The target is a bacterial GIY-YIG domain-containing protein: MTWYFYVVQTVKGALYAGITTNVRRRYHEHVTGSRKAAKFLRANPPSKLVFKCRIGSRSLALKVEYRFKRLPKRSKEAIIRTGVLHFDRKSGEIQQ

The starting binder is a nanobody: DVQLVESGGGLVQAGGSLGLSCAASGTISNVELVGWYRQAPGKQREMVATSRKGEPEKYADSAKGRFTISRDNAKNTVYLQMNSLKPEDTAVYYCNYLIERYSVLLEAYWGQGTQVTVSS

The two are predicted to dock like this:
Amino acid sequence: MTWYFYVVQTVKGALYAGITTNVRRRYHEHVTGSRKAAKFLRANPPSKLVFKCRIGSRSLALKVEYRFKRLPKRSKEAIIRTGVLHFDRKSGEIQQ
Amino acid sequence: DVQLVESGGGLVQAGGSLGLSCAASGTISNVELVGWYRQAPGKQREMVATSRKGEPEKYADSAKGRFTISRDNAKNTVYLQMNSLKPEDTAVYYCNYLIERYSVLLEAYWGQGTQVTVSS
Repeated sequence: MTWYFYVVQTVKGALYAGITTNVRRRYHEHVTGSRKAAKFLRANPPSKLVFKCRIGSRSLALKVEYRFKRLPKRSKEAIIRTGVLHFDRKSGEIQQ
Repeated sequence: DVQLVESGGGLVQAGGSLGLSCAASGTISNVELVGWYRQAPGKQREMVATSRKGEPEKYADSAKGRFTISRDNAKNTVYLQMNSLKPEDTAVYYCNYLIERYSVLLEAYWGQGTQVTVSS
């Protein structure tokens, strides 16, 4: 089962990063505010799905998510703007 | 972009009825889901009713039998008819359009909300 990394922008412009096996389903859950929706996105309505990227294993996707969340905002915005995420397939380290 | 304008909110006595409208304008194509949501003070946003092409309308348990979502695609407008209103229905009501722009990207548009107040 293939895991994806994705980023949602909220109405107020905040970024939310997550992983899932199905980005369309997960984004829909966030928008509708279902019990499965992230707590942050229930409080901060989603506006746009701004990035998605196929990763592979769940373990690697978790590492990539962790590393992305720790990036400076300008780096996050550059990845979103270019649509390109380069990462080490063992460590999940993001190559800028 | 898409702009949504809710209308029809107001003050109504318990047992009364109210009809909400949400007029959408702008680049409206490939609408995947429309819905009504509400948020009472101190509570999280909750789904009230949704409509998805090719599927039955869905309602929150608190709305079933009292509320009806409907659409006028020619006017790009979605409605929420609310009957047998209760004080517990007091909230700001928001409409939402979920629109597919490219095969892989989704955008959610929200109105600014319309206040519904149900007095006892």

The site spans a helical surface, carrying target Arg24, Tyr27, His28, Val31 and Thr32, and a strand from target Ser47 to Lys52. The binder's CDR3 loop pairs with that strand through the backbones of Leu106 and Ala108, while all three CDRs and some framework residues meet the helical surface. Numbering is sequential along each chain, not by an antibody scheme.

All structures here are modeled, and every verdict on binding is a prediction from a computed interface score, not a measurement. Each variant changes the reference, the best binder so far.

## Position 33 in CDR1

What does Leu33→Val do? The score is essentially unchanged, and leucine stays. Leucine rests against target His28, which the shorter valine hardly reaches, and binder Val104 and Leu105 lose their contacts with the target strand. These contacts appear to be worth little here.

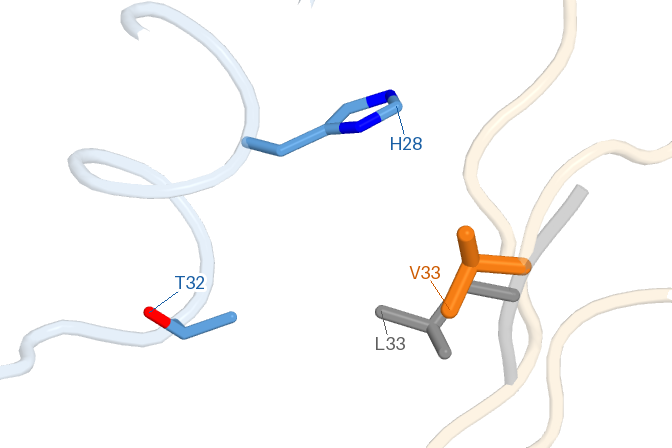
Leu33→Val is shown by target His28 and Thr32, with the old side chain gray, the new one orange and target residues blue. Each close-up shows one of several predicted models, with close polar atoms joined by dashes; some don't hold up in repeat predictions, and the text doesn't count them.

## Position 98 in CDR3

How does Leu98→Phe fare? It is far inferior by the score. Leucine lies against target Tyr27 and His28, whereas the phenylalanine variant cannot be placed reliably. The ring may be too bulky, though there is no dependable structure to confirm this.

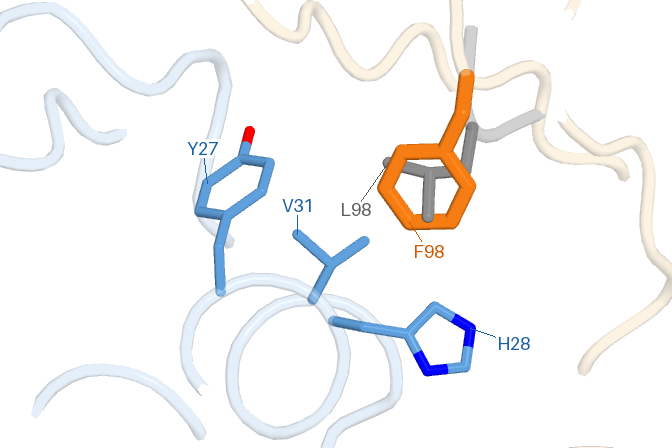
Leu98→Phe appears beside target Tyr27, His28 and Val31.

## Position 108 in CDR3

And Ala108→Met? By the score, this variant is far inferior. Alanine touches target Val31 while its backbone hydrogen-bonds to target Tyr27 and Ser47. Methionine yields no trustworthy complex, plausibly because a backbone held so close leaves little room for a long side chain.

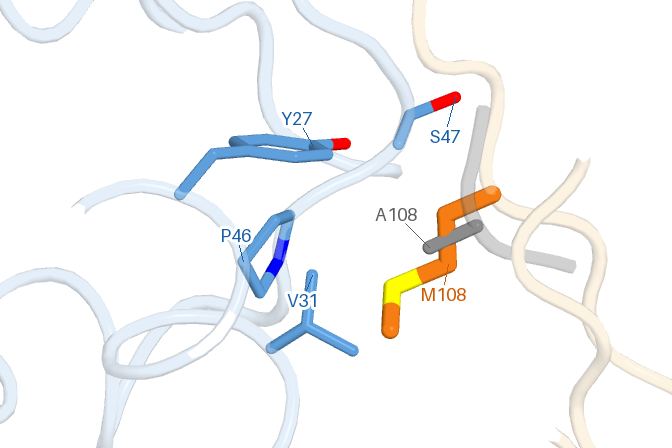
Ala108→Met is drawn with target Tyr27, Val31, Pro46 and Ser47.

## Methionine at 33

What comes of Leu33→Met? It is superior by the score and becomes the reference. Leucine reaches only target His28; the longer, flexible methionine also reaches target Thr32, which may explain the gain. Elsewhere, binder Arg45 settles against target Pro45 and binder Arg52 against target His28, while binder Ala108 loses touch with target Val31.

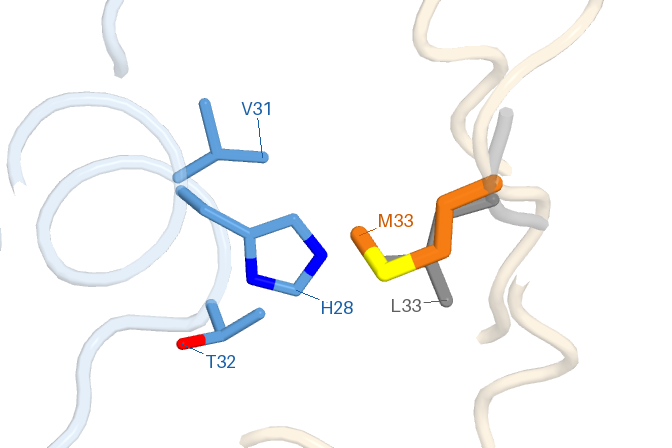
Leu33→Met appears with target His28, Val31 and Thr32.

## Positions 52 and 107

What if Arg52→Phe in CDR2 accompanies Glu107→Asp in CDR3? The pair is far inferior by the score. In the reference, the arginine lies against target His28 and hydrogen-bonds to it, and the glutamate leans on target Lys48. The variant has no reliable bound arrangement, and the blame cannot be divided between its changes.

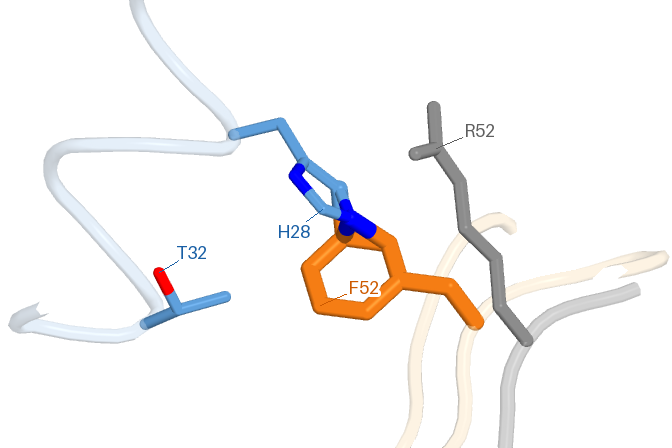
Arg52→Phe is shown near target His28 and Thr32.

## Position 106 in CDR3

Where does Leu106→Gln land? The score rates it far inferior. Like leucine, glutamine contacts target Arg24 and Tyr27 and pairs its backbone with target Leu49. It even adds a hydrogen bond to target His28. That bond probably fails to repay the cost of taking a polar amide out of water and putting it where a hydrophobic group fits.

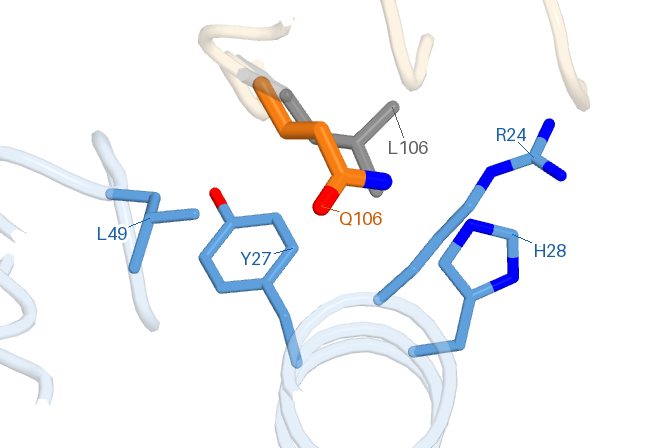
Leu106→Gln sits among target Arg24, Tyr27, His28 and Leu49.

## Position 107 in CDR3

Does Glu107→Val move the score? Not appreciably, so the reference stands. Either side chain rests on target Lys48, suggesting that the negative charge is dispensable despite the neighboring lysine. Binder Val104 meanwhile parts from target Lys52.

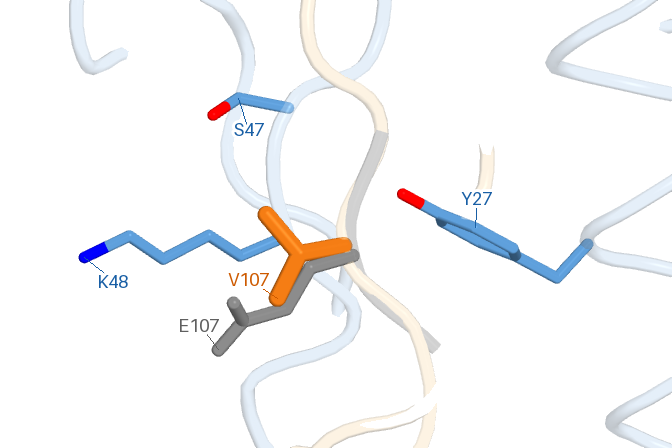
Glu107→Val is drawn with target Tyr27, Ser47 and Lys48.

## Positions 52 and 103

What follows from Arg52→Glu together with Ser103→Asn in CDR3? The result is far inferior by the score. Glutamate gives up arginine's hydrogen bond and close contact with target His28. Serine only grazes target Arg24, and asparagine finds no lasting partner. The loss at target His28 is a plausible cause, but neither change is tested alone.

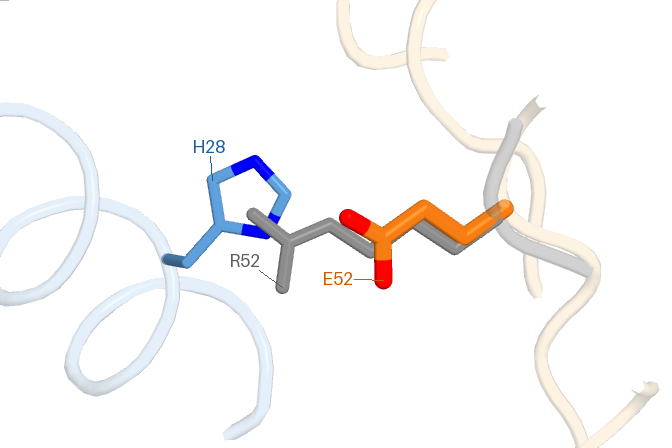
Arg52→Glu appears beside target His28.

## Positions 98 and 102

How about Leu98→Val with Tyr102→Thr, both in CDR3? This variant is superior by the score, and both changes carry forward. Valine keeps target His28 but trades target Tyr27 for Val31, and binder Leu106 gains packing against target Leu49. Neither residue at binder position 102 makes a stable target contact. A better fit for compact valine is a reasonable guess, but the credit belongs to the pair.

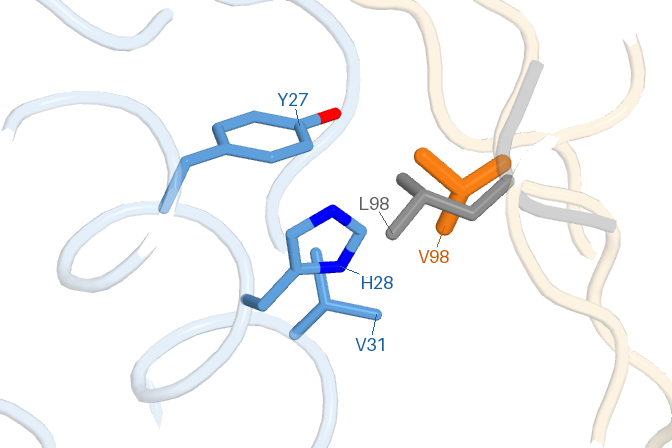
Leu98→Val is shown with target Tyr27, His28 and Val31.

## Position 107 revisited

What does Glu107→Val do in this reference? Now it proves superior by the score and is kept. Both residues again lie against target Lys48, so the contacts do not explain the difference. Valine's liking for extended backbones may count for more after the changes at binder positions 98 and 102. The same change can fare differently in different surroundings.

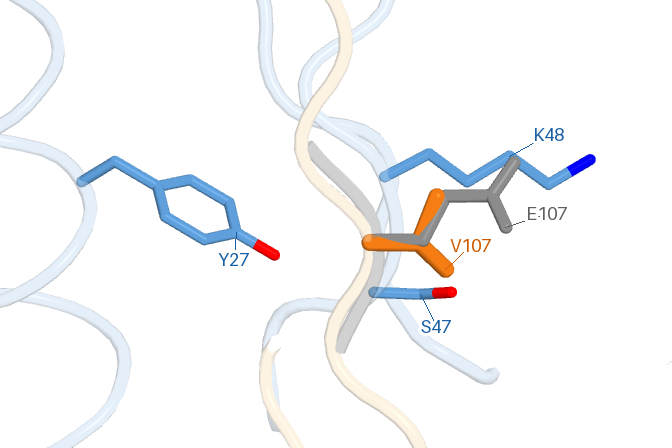
Glu107→Val appears near target Tyr27, Ser47 and Lys48.

## Position 104 in CDR3

What happens when Val104→Gly removes a side chain? The variant is superior by the score and takes over as reference. Valine's contact with target Lys52, which comes and goes between models, gives way to a hydrogen bond from the glycine backbone. Binder Leu105 also gains contact with target Leu49 and Lys52. Glycine's flexibility may let the loop settle closer to the strand.

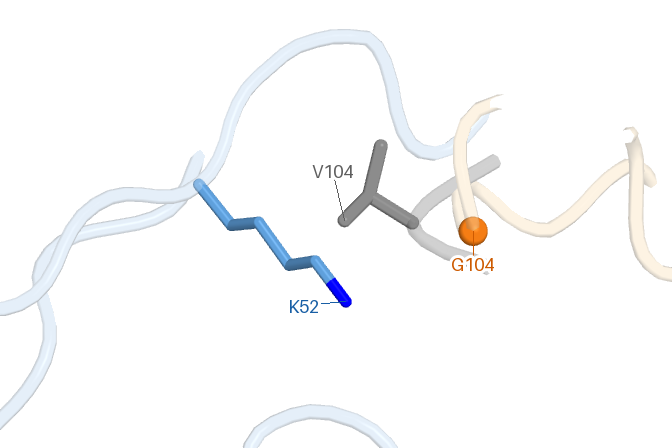
Val104→Gly is drawn beside target Lys52.

## Position 105 in CDR3

And next door, Leu105→Gly? It comes out about level by the score, and leucine remains. Leucine covers target Leu49, Val50 and Lys52, while glycine holds on to none of them. The contacts leave this tolerance unexplained: visible packing need not contribute much.

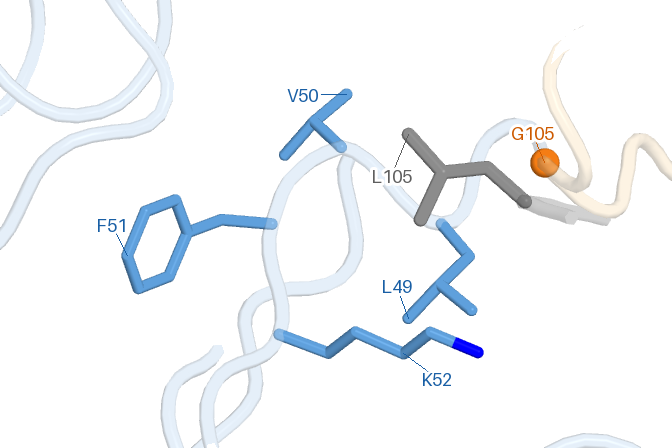
Leu105→Gly is shown along target Leu49, Val50, Phe51 and Lys52.

## Threonine at 106

How does Leu106→Thr compare? By the score it is far inferior. Threonine preserves the backbone pairing with target Leu49 and the contact with target Tyr27, but loses leucine's packing on target Arg24 and Leu49. Together with glutamine, this suggests that the position needs both reach and hydrophobic character.

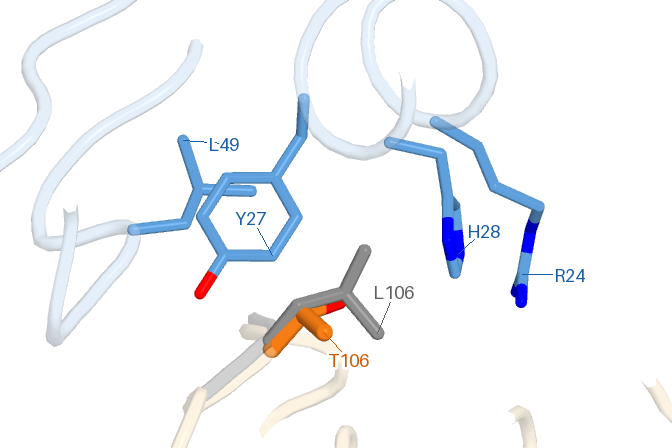
Leu106→Thr sits among target Arg24, Tyr27, His28 and Leu49.

## Position 32 in CDR1

What is the effect of Glu32→Asp? The score hardly shifts, so glutamate stays. Both acids form a salt bridge with target Arg24 and a hydrogen bond with target His28, so either length seems to serve. In the variant, binder Arg52 also lies near the similarly charged target Arg24.

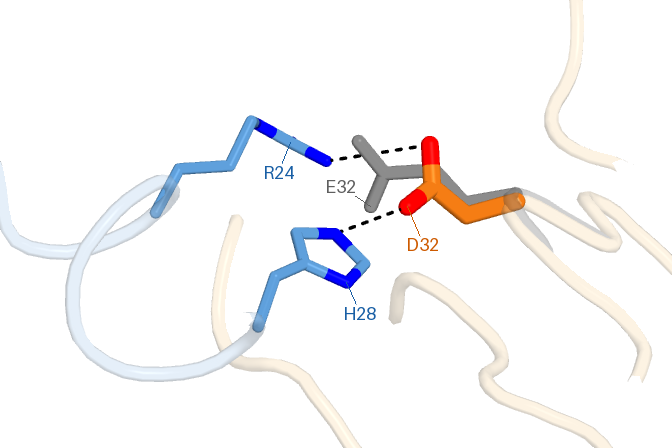
Glu32→Asp appears with target Arg24 and His28.

## Positions 96 and 100

What do Asn96→Leu and Glu100→Asn do together in CDR3? They make a far inferior variant by the score. Leucine presses on target Val31, which the original asparagine only brushes, but binder position 100 loses its salt bridge to target Arg24. Binder Met33 also leaves target Thr32, and binder Arg45 loses hydrogen bonds to the backbones of target His30 and Arg42. Such scattered losses suggest that the binder shifts, through either change or both.

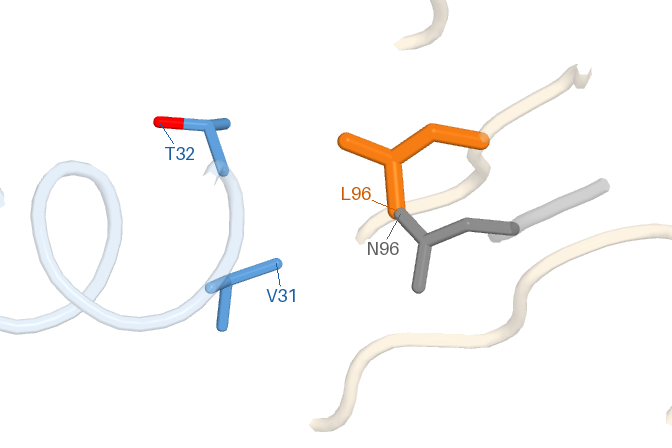
Asn96→Leu is drawn near target Val31 and Thr32.

## Arginine at 98

Where does Val98→Arg stand? It is far inferior to the reference by the score. Valine nestles against target His28 and Val31; with arginine, no credible complex emerges. As with phenylalanine, size is a likely problem, and burying a charge could add to it.

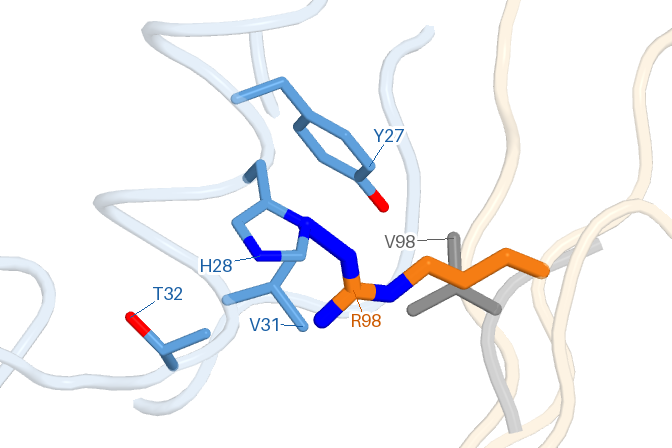
Val98→Arg is shown with target Tyr27, His28, Val31 and Thr32.

## Isoleucine at 96

What about Asn96→Ile? The score rates it inferior. Isoleucine, like asparagine, scarcely reaches target Val31, while binder Met33 loses target Thr32 and binder Arg45 loses target Pro45. Both variants with a hydrophobic residue here disturb these same binder residues, hinting that asparagine helps indirectly.

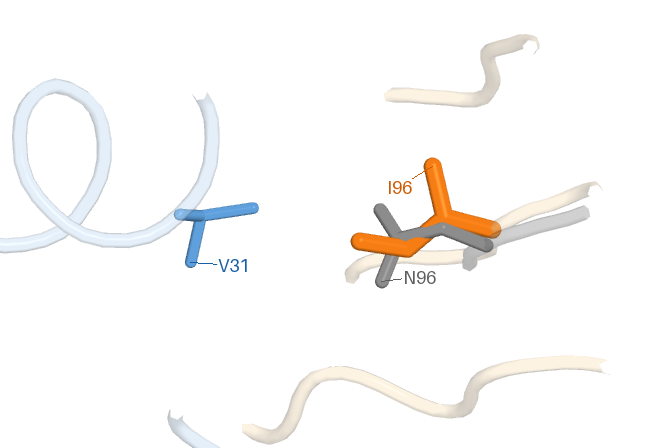
Asn96→Ile appears beside target Val31.

## Histidine at 52

How does Arg52→His turn out? It roughly ties by the score, and arginine is retained. Histidine still lies against target His28, though without the hydrogen bond. Packing may therefore matter more than that bond, consistent with the glutamate-bearing variant, which loses both.

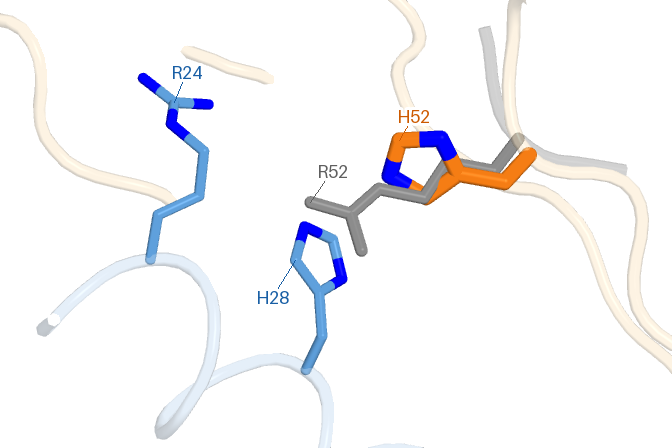
Arg52→His is drawn with target Arg24 and His28.

## Glutamine at 100

What results from Glu100→Gln? The score is much the same, and the reference holds. The salt bridge to target Arg24 dwindles to a glancing contact, so it seems to contribute little. Its loss alone is therefore unlikely to explain the earlier double change at binder positions 96 and 100.

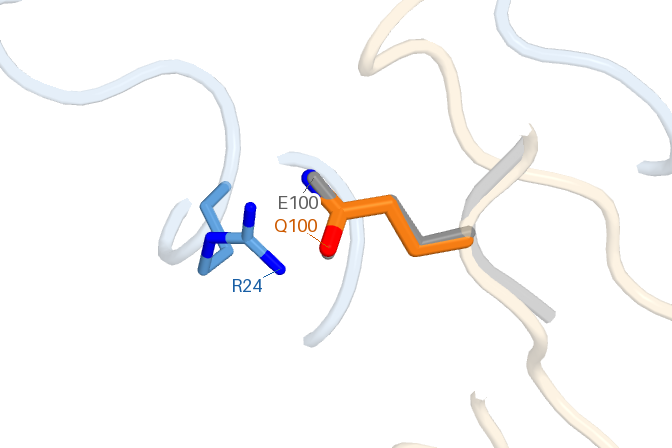
Glu100→Gln is shown beside target Arg24.

## The resulting design

The best design carries Leu33→Met, Leu98→Val, Tyr102→Thr, Val104→Gly and Glu107→Val. It is far superior to the start by the score, and its interface is predicted with confidence.

Its sequence is: DVQLVESGGGLVQAGGSLGLSCAASGTISNVEMVGWYRQAPGKQREMVATSRKGEPEKYADSAKGRFTISRDNAKNTVYLQMNSLKPEDTAVYYCNYVIERTSGLLVAYWGQGTQVTVSS

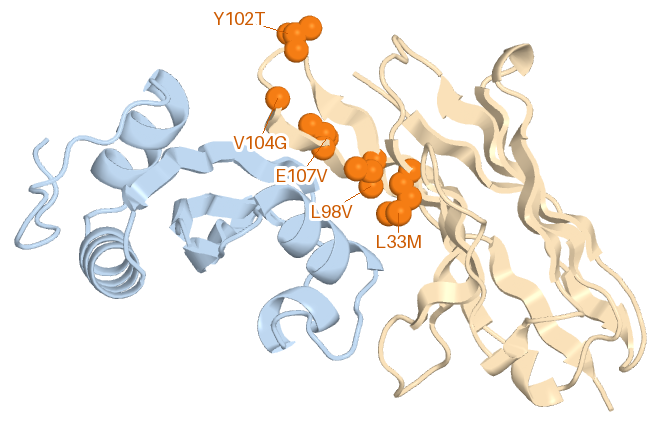
The whole final complex shows the target in pale blue and the binder in pale orange, with side chains that differ from the start as orange spheres.

## What does this target want?

The predictions favor a CDR3 paired with the target strand, through backbone bonds from binder Leu106 to target Leu49 and from binder Ala108 to target Ser47. Along this stretch of the binder they prefer flexible glycine at 104, hydrophobic leucine at 106, valine at 107 in the later context, and small alanine at 108.

Against the target's helical surface, they favor a binder with methionine at 33, a compact hydrophobic residue at 98, asparagine at 96, and arginine or histidine at 52 to cover target His28. Either acid at binder position 32 pairs with target Arg24. Framework Tyr37, Arg45 and Trp110 of the binder extend the interface, though no variant tests them.

The binder's charge at 100 and side chain at 105 appear negotiable. What the predictions discourage is bulk at binder positions 98 and 108, a polar residue at 106, and probably a branched hydrophobic residue at 96.